Biochemist: The target is 3-deoxy-D-manno-octulosonate 8-phosphate phosphatase KdsC, from Pseudomonadota.

Target sequence: MTELNTIAAKLKLIAMDVDGVLTTGSVTYDSNGVEYKSFSIKDGLGIKLLQQAGLRVAIITGRSSPMVERRAAELGITDVIQGREDKLAALLEMAALAGCTLDEAAYMGDDLPDLAAIKCAAHGACPADAVDLVRDAADYVTKTSGGQGAVREWAETLLRARGEWQNLVAAYDR

Starting minibinder: MSDRELYLIAVRNLEILARVKNKEGDKEAIRLIKDTMKFIIDVIVGYTKGKAKGIVEKIHEEKLSPEELEKKIEELRALA

Modelled complex:
């Protein structure tokens, strides 16, 4: 906790994968080949709270999808990189655009393309149902699974470590 | 942001990647980190007009001790 508090205080960038992080990791099609994605509403508020704390939220995904563009727009996330499986390189690019270093960035991912980014970010995290190698490498493993509130749990953990959680939720007690 | 500030960010990111690379035991992870380092190295070599080339090559290719790495990083900072 003390080490996490020190790391969390320096964070400027919170980056995350989509499939298996913001979603359950399922690919869903209808009989006409129309793709669907389902996002957690609880994750959405978690992301807004990170932004209210002054943290820059970014999405880095290996797939390319208009549903991701739509969800990002709804949440006010302008930093979206799609079609990139080289997650560490993409994280580095995003950090450079944000004017920060990797020791000011956190990253959540769930599978092998995320592994190097998790190891090199100041704080690497994964959902409960991430693959074994990712769970073993992460600094934090959520109790919740991808698409089922993992990002929300992570956001709360980071905001508590920053000492900002109580102030942020006070607006909702009114 | 100034060119100098961007350079110092690049130097810090190189240091971070090098420290992880030098502790990493998995060959594939090392390869991915080294590939990522090449992008930063290009920025550093470009900013210093080639003066940093030998320094960053050593950081990239060798598993430097923490003390040796810190010395090389300080040399890069001095070129800012």
């Amino acid at each position: 906790m003390t080490e996490l508090n020190t790391i969390a205080a320096k964070l400027k960038l919170i980056a995350m994968d989509v499939d298996g992080v913001l979603t359950t990791g399922s690919v869903t099609y209808d009989s006409n080949g129309v793709e669907y994605k389902s996002f957690s509403i609880k994750d959405g508020l978690g992301i807004k709270l990170l932004q209210q704390a002054g943290l820059r939220v970014a999405i880095i995904t290996g797939r390319s999808s208009p549903m991701v563009e739509r969800r990002a727009a709804e949440l006010g996330i302008t930093d979206v990189i799609q079609g990139r499986e080289d997650k560490l390189a993409a994280l580095l690019e995003m950090a450079a655009l944000a004017g920060c270093t990797l020791d000011e960035a956190a990253y959540m991912g769930d599978d092998l393309p995320d592994l190097a980014a998790i190891k090199c970010a100041a704080h690497g995290a994964c959902p409960a149902d991430a693959v074994d190698l990712v769970r073993d490498a992460a600094d934090y493993v959520t109790k919740t699974s991808g698409g089922q509130g993992a990002v929300r749990e992570w956001a709360e953990t980071l905001l508590r470590a920053r000492g900002e959680w109580q102030n942020l939720v006070a607006a909702y007690d009114r | 942001m100034s060119d100098r500030e961007l350079y110092l960010i690049a130097v810090r990111n190189l240091e971070i990647l090098a420290r992880v690379k030098n502790k990493e035991g998995d060959k594939e992870a090392i390869r991915l980190i080294k590939d990522t380092m090449k992008f930063i190295i290009d920025v550093i070599v470009g900013y210093t007009k080639g003066k940093a080339k030998g320094i960053v090559e050593k950081i990239h290719e060798e598993k430097l001790s923490p003390e040796e790495l810190e010395k090389k990083i300080e040399e890069l900072r001095a070129l800012a």

The structures and binding changes are a computational model's predictions, not measurements.

What does the binder swap I40A do in the first round?

Structural biologist: I40, in the binder's second helix, rests against target L92. With alanine there, the design ranks better. A40 keeps no steady contact with the target, so the contacts don't explain the gain, though losing bulk may let the helix settle more comfortably. This variant becomes the parent sequence, the one further swaps are made on and compared with.

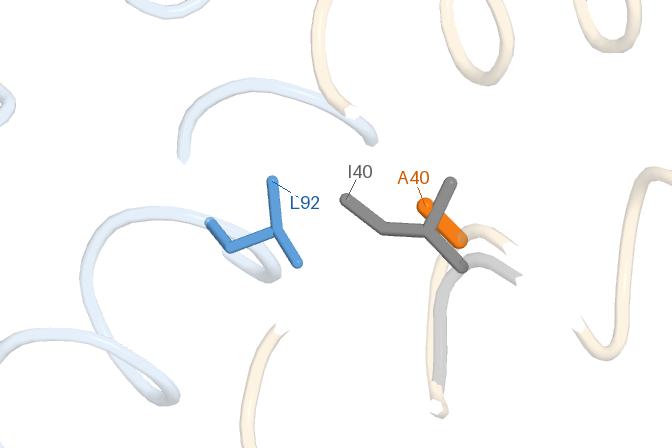
I40A beside target L92, with the old side chain in gray, the new one in orange and target residues in blue. Only one of the repeated predictions is pictured each time, with dashes for its possible hydrogen bonds; the text goes by what most predictions agree on, which may be fewer bonds.

Biochemist: What about R12E, in the binder's first helix?

Structural biologist: R12 lies against target T101 and forms a salt bridge with target D103. The swap is predicted to weaken binding. Glutamate still touches T101, but it puts a negative charge near D103, probably turning attraction into repulsion. The parent sequence keeps arginine.

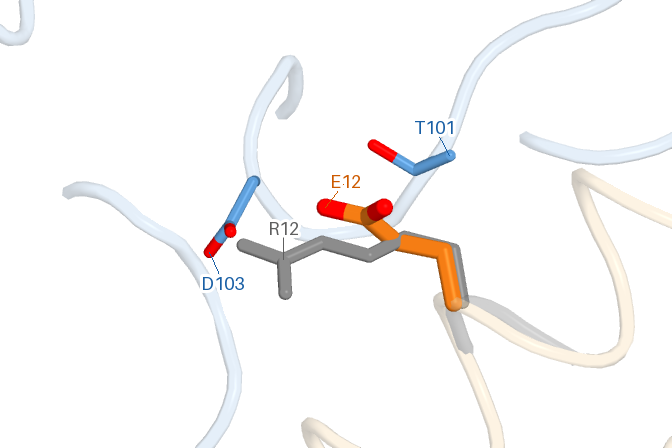
R12E with target residues T101 and D103.

Biochemist: How does A29M fare?

Structural biologist: A29, in the binder's second helix, only grazes target K119. The methionine variant scores above the parent sequence. M29 reaches target L115 and A116, and binder L32 gains a contact with target L88. The larger nonpolar side chain likely covers a hydrophobic patch that alanine leaves open. A29M is carried forward alongside I40A.

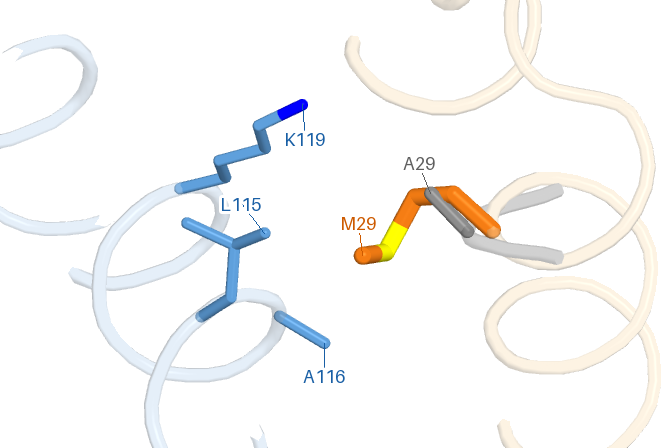
A29M near target L115, A116 and K119.

Biochemist: And E24L, in a loop of the binder?

Structural biologist: E24 makes a salt bridge with target K119. Leucine is inferior by the score. It lies against the lysine but cannot pair with its charge, which suggests that nonpolar contact is a poor substitute here. Glutamate stays.

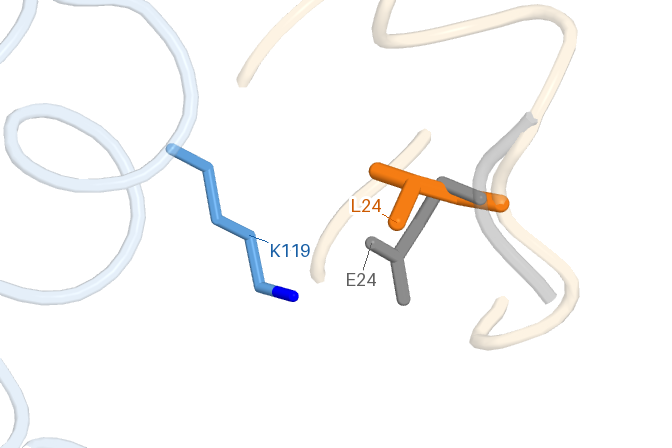
E24L next to target K119.

Biochemist: What happens with N13H?

Structural biologist: N13, in the binder's first helix, sits among target L92, T101 and L102 and hydrogen bonds to the L102 backbone. Histidine ranks far worse. It keeps those contacts, including the hydrogen bond, but binder L17 loses touch with target L102, and binder T36 with target L92. The bulkier ring may hold its own place at the expense of the packing around it. The parent sequence retains asparagine.

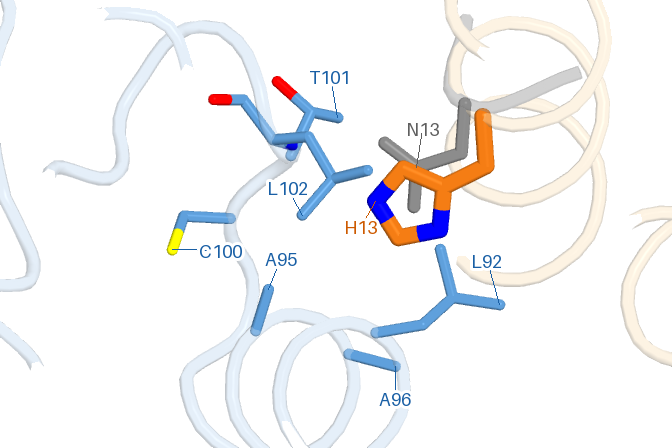
N13H among target L92, A95, A96, C100, T101 and L102.

Biochemist: Back in the binder's loop, what does E24F do?

Structural biologist: The starting point is again glutamate paired with target K119. This swap is predicted to weaken binding greatly. Phenylalanine touches K119, as leucine does, and likewise gives up the salt bridge. Both results point to a need for the negative charge, although the contacts don't show why the ring costs more. E24 is kept.

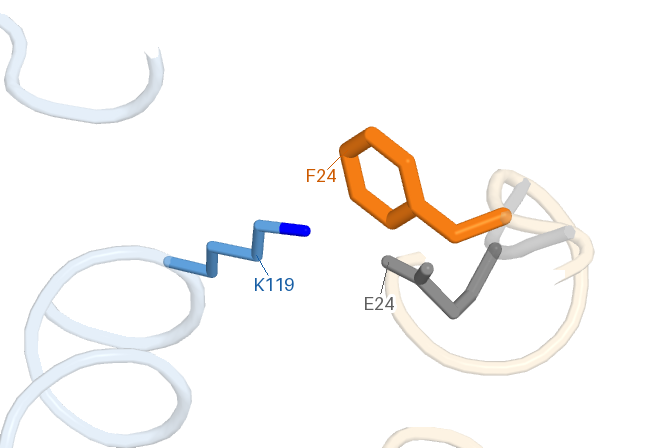
E24F alongside target K119.

Biochemist: How does L32I compare?

Structural biologist: In the parent sequence, L32 on the second helix leans on target L88. The isoleucine variant ranks about the same. I32 no longer meets L88 and only brushes target A116, so the contact between L32 and L88 seems to contribute little. The swap isn't carried forward.

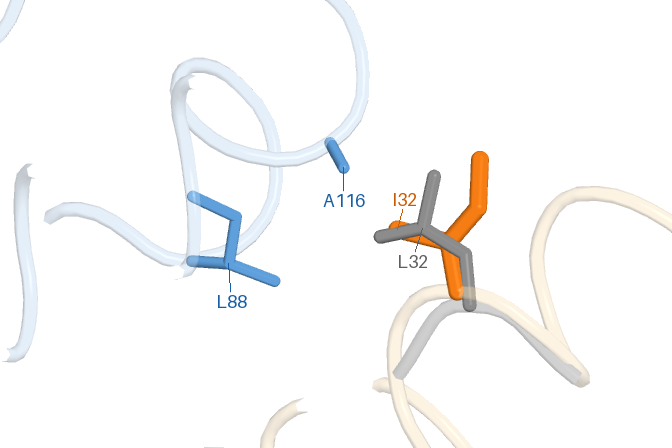
L32I with target L88 and A116.

Biochemist: Further along that binder helix, what about F39Y?

Structural biologist: F39 contacts target A89. Adding the hydroxyl leaves predicted binding essentially unchanged. Tyrosine makes only glancing contact with target A89 and L92, which suggests a peripheral position where either ring is acceptable. Phenylalanine remains in the parent sequence.

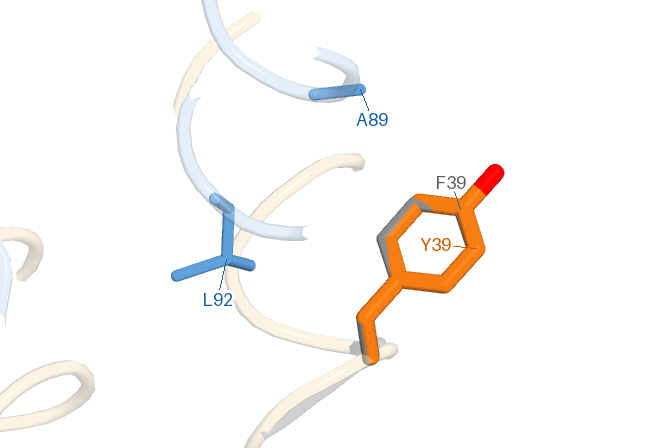
F39Y near target A89 and L92.

Biochemist: What does the round with R12Y show?

Structural biologist: Binder R12 lies along target T101 and D103, with its salt bridge to the aspartate. Tyrosine scores far below it. The ring still meets T101, but the interaction with D103 is gone. Since glutamate also keeps T101 and ranks worse, the positive charge is probably what matters most. Arginine stays.

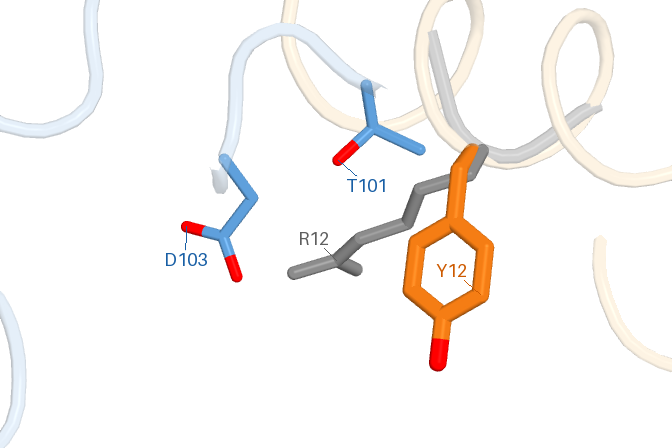
R12Y beside target T101 and D103.

Biochemist: And M29L?

Structural biologist: Binder M29 covers target L115 and A116. Leucine comes out roughly level with it by the score. It holds on to L115 and touches target K119 in place of A116. The patch seems to accept nonpolar side chains of different shapes. The parent sequence continues with methionine.

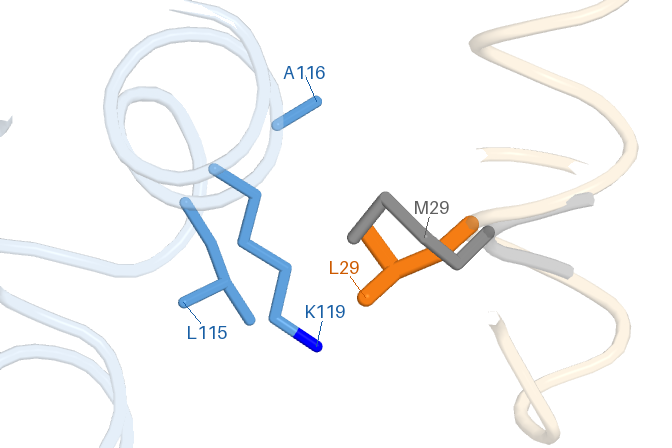
M29L with target L115, A116 and K119.

Biochemist: What about I16V, in the binder's first helix?

Structural biologist: I16 sits against target L102 and D103. The ranking hardly moves with valine. Although a carbon smaller, it reaches the same residues, so the extra length of isoleucine appears to add little. I16 is retained.

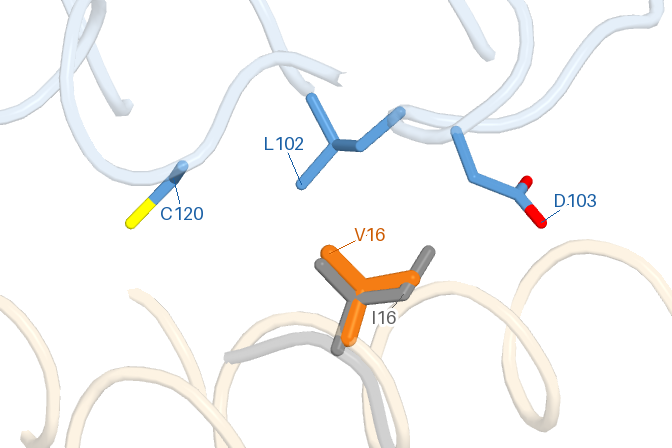
I16V among target L102, D103 and C120.

Biochemist: How does M29V turn out?

Structural biologist: It replaces the binder methionine lying on target L115 and A116, and it scores about the same as the parent sequence. Valine keeps both contacts. Elsewhere, binder E24 gains packing against target K119, while binder L32 loses target L88. With methionine, leucine and valine all comparable, the advantage over alanine probably comes from reaching L115, the contact they share. Methionine remains.

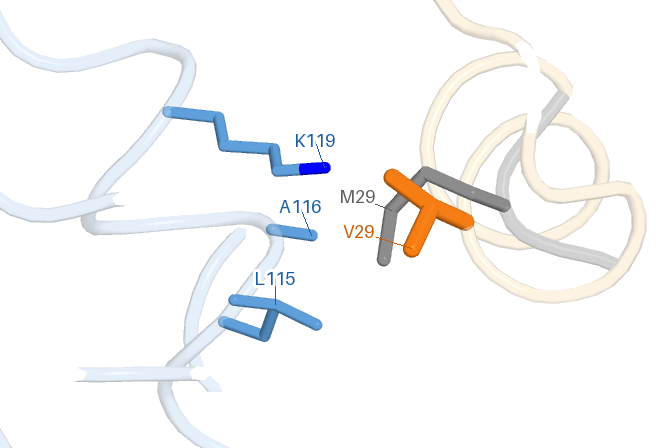
M29V beside target L115, A116 and K119.

Biochemist: What is the effect of T36I?

Structural biologist: T36, in the binder's second helix, nestles against target L88, A89 and L92. Isoleucine ranks worse. It keeps L88 and A89 but loses L92, which binder F39 now touches. Binder L32 also parts from target L88, and binder I33 from target C120. The surroundings are nonpolar, yet the larger side chain may shift the helix enough to spoil its fit. The parent sequence keeps threonine.

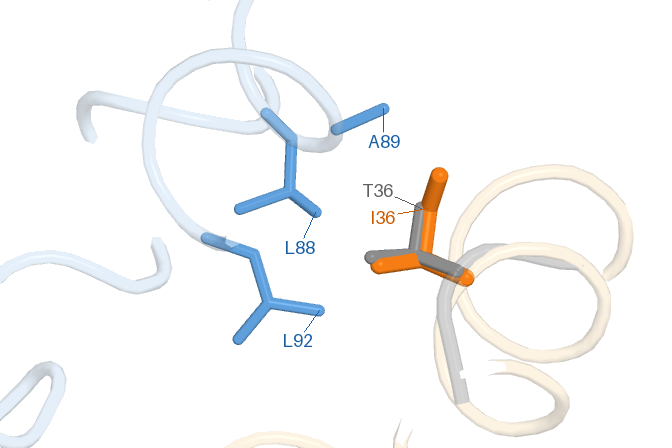
T36I with target L88, A89 and L92.

Biochemist: What does L17D do?

Structural biologist: L17 extends from the binder's first helix into a hydrophobic cluster of target L88, L92, L102 and C120. Aspartate is far inferior by the score. The model cannot place this variant on the target with confidence, so its contacts are unknown. A likely cause is the cost of stripping water from a charge and burying it among nonpolar groups. Leucine stays.

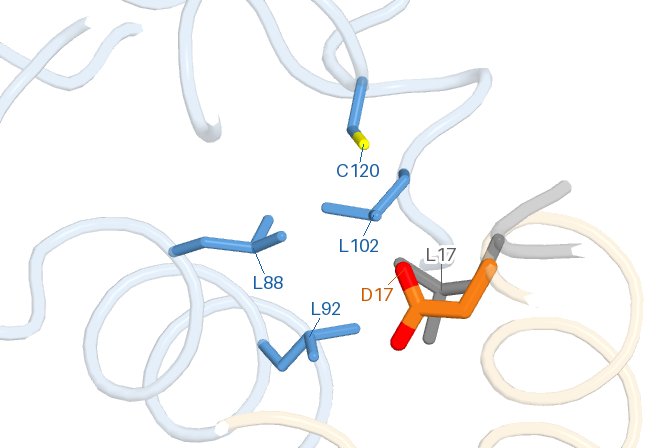
L17D with target L88, L92, L102 and C120.

Biochemist: And L17Y at the same binder position?

Structural biologist: The leucine being replaced fills that same space between target L88, L92, L102 and C120. Tyrosine ranks far worse and is not kept. Again no reliable bound arrangement emerges, so I can only infer that the ring is too large or its hydroxyl too polar. Together, these two rounds suggest that the site needs a nonpolar side chain of about leucine's size.

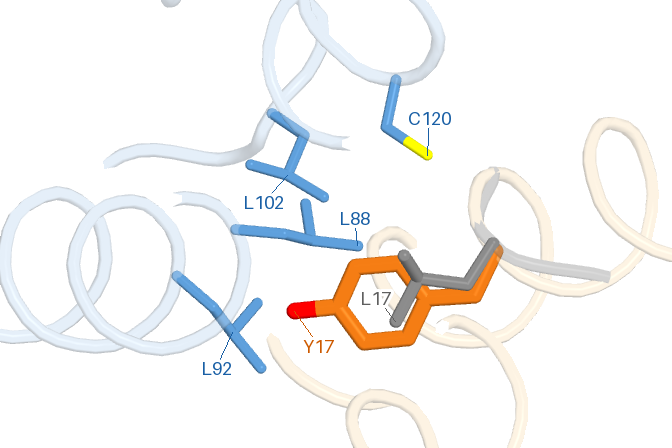
L17Y laid onto the parent sequence's pose, with target L88, L92, L102 and C120.

Biochemist: Which design ranks best overall?

Structural biologist: The one carrying I40A and A29M. It scores far above the starting design, and its interface is predicted with confidence.

Its sequence is: MSDRELYLIAVRNLEILARVKNKEGDKEMIRLIKDTMKFAIDVIVGYTKGKAKGIVEKIHEEKLSPEELEKKIEELRALA

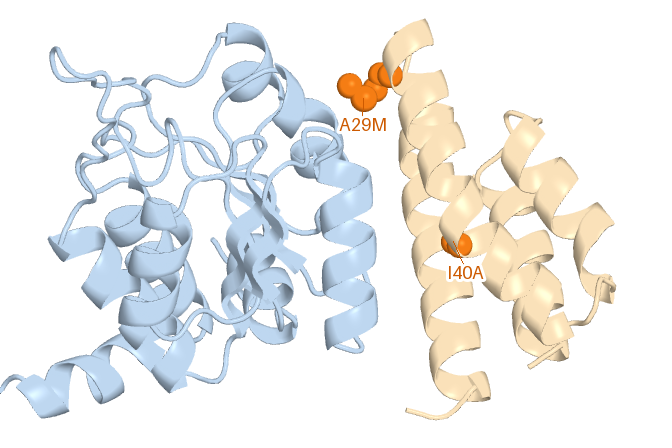
The whole final complex, with the target in pale blue, the binder in pale orange and the side chains changed by I40A and A29M as orange spheres.

Biochemist: So what does this target want from a binder?

Structural biologist: The predictions favor a closely fitted hydrophobic center with charge pairs around it. At the center, binder position 17 is best served by leucine against target L88, L92, L102 and C120. Beside it, compact side chains are preferred: asparagine at 13, hydrogen bonded to the target L102 backbone, and threonine at 36. The favored charges are a positive arginine at 12 for target D103 and a negative glutamate at 24 for target K119.

On the binder's second helix, position 29 benefits from a nonpolar side chain big enough to reach target L115, whether methionine, leucine or valine, while 40 does better with alanine than isoleucine. Binder positions 16, 32 and 39 tolerate the conservative swaps tried.

The predictions argue against reversing the charge at 12, trading either salt bridge for uncharged contact, putting a charge or a large polar ring at 17, and adding bulk at 13 or 36, where a larger residue can still touch the target while its neighbors lose their contacts.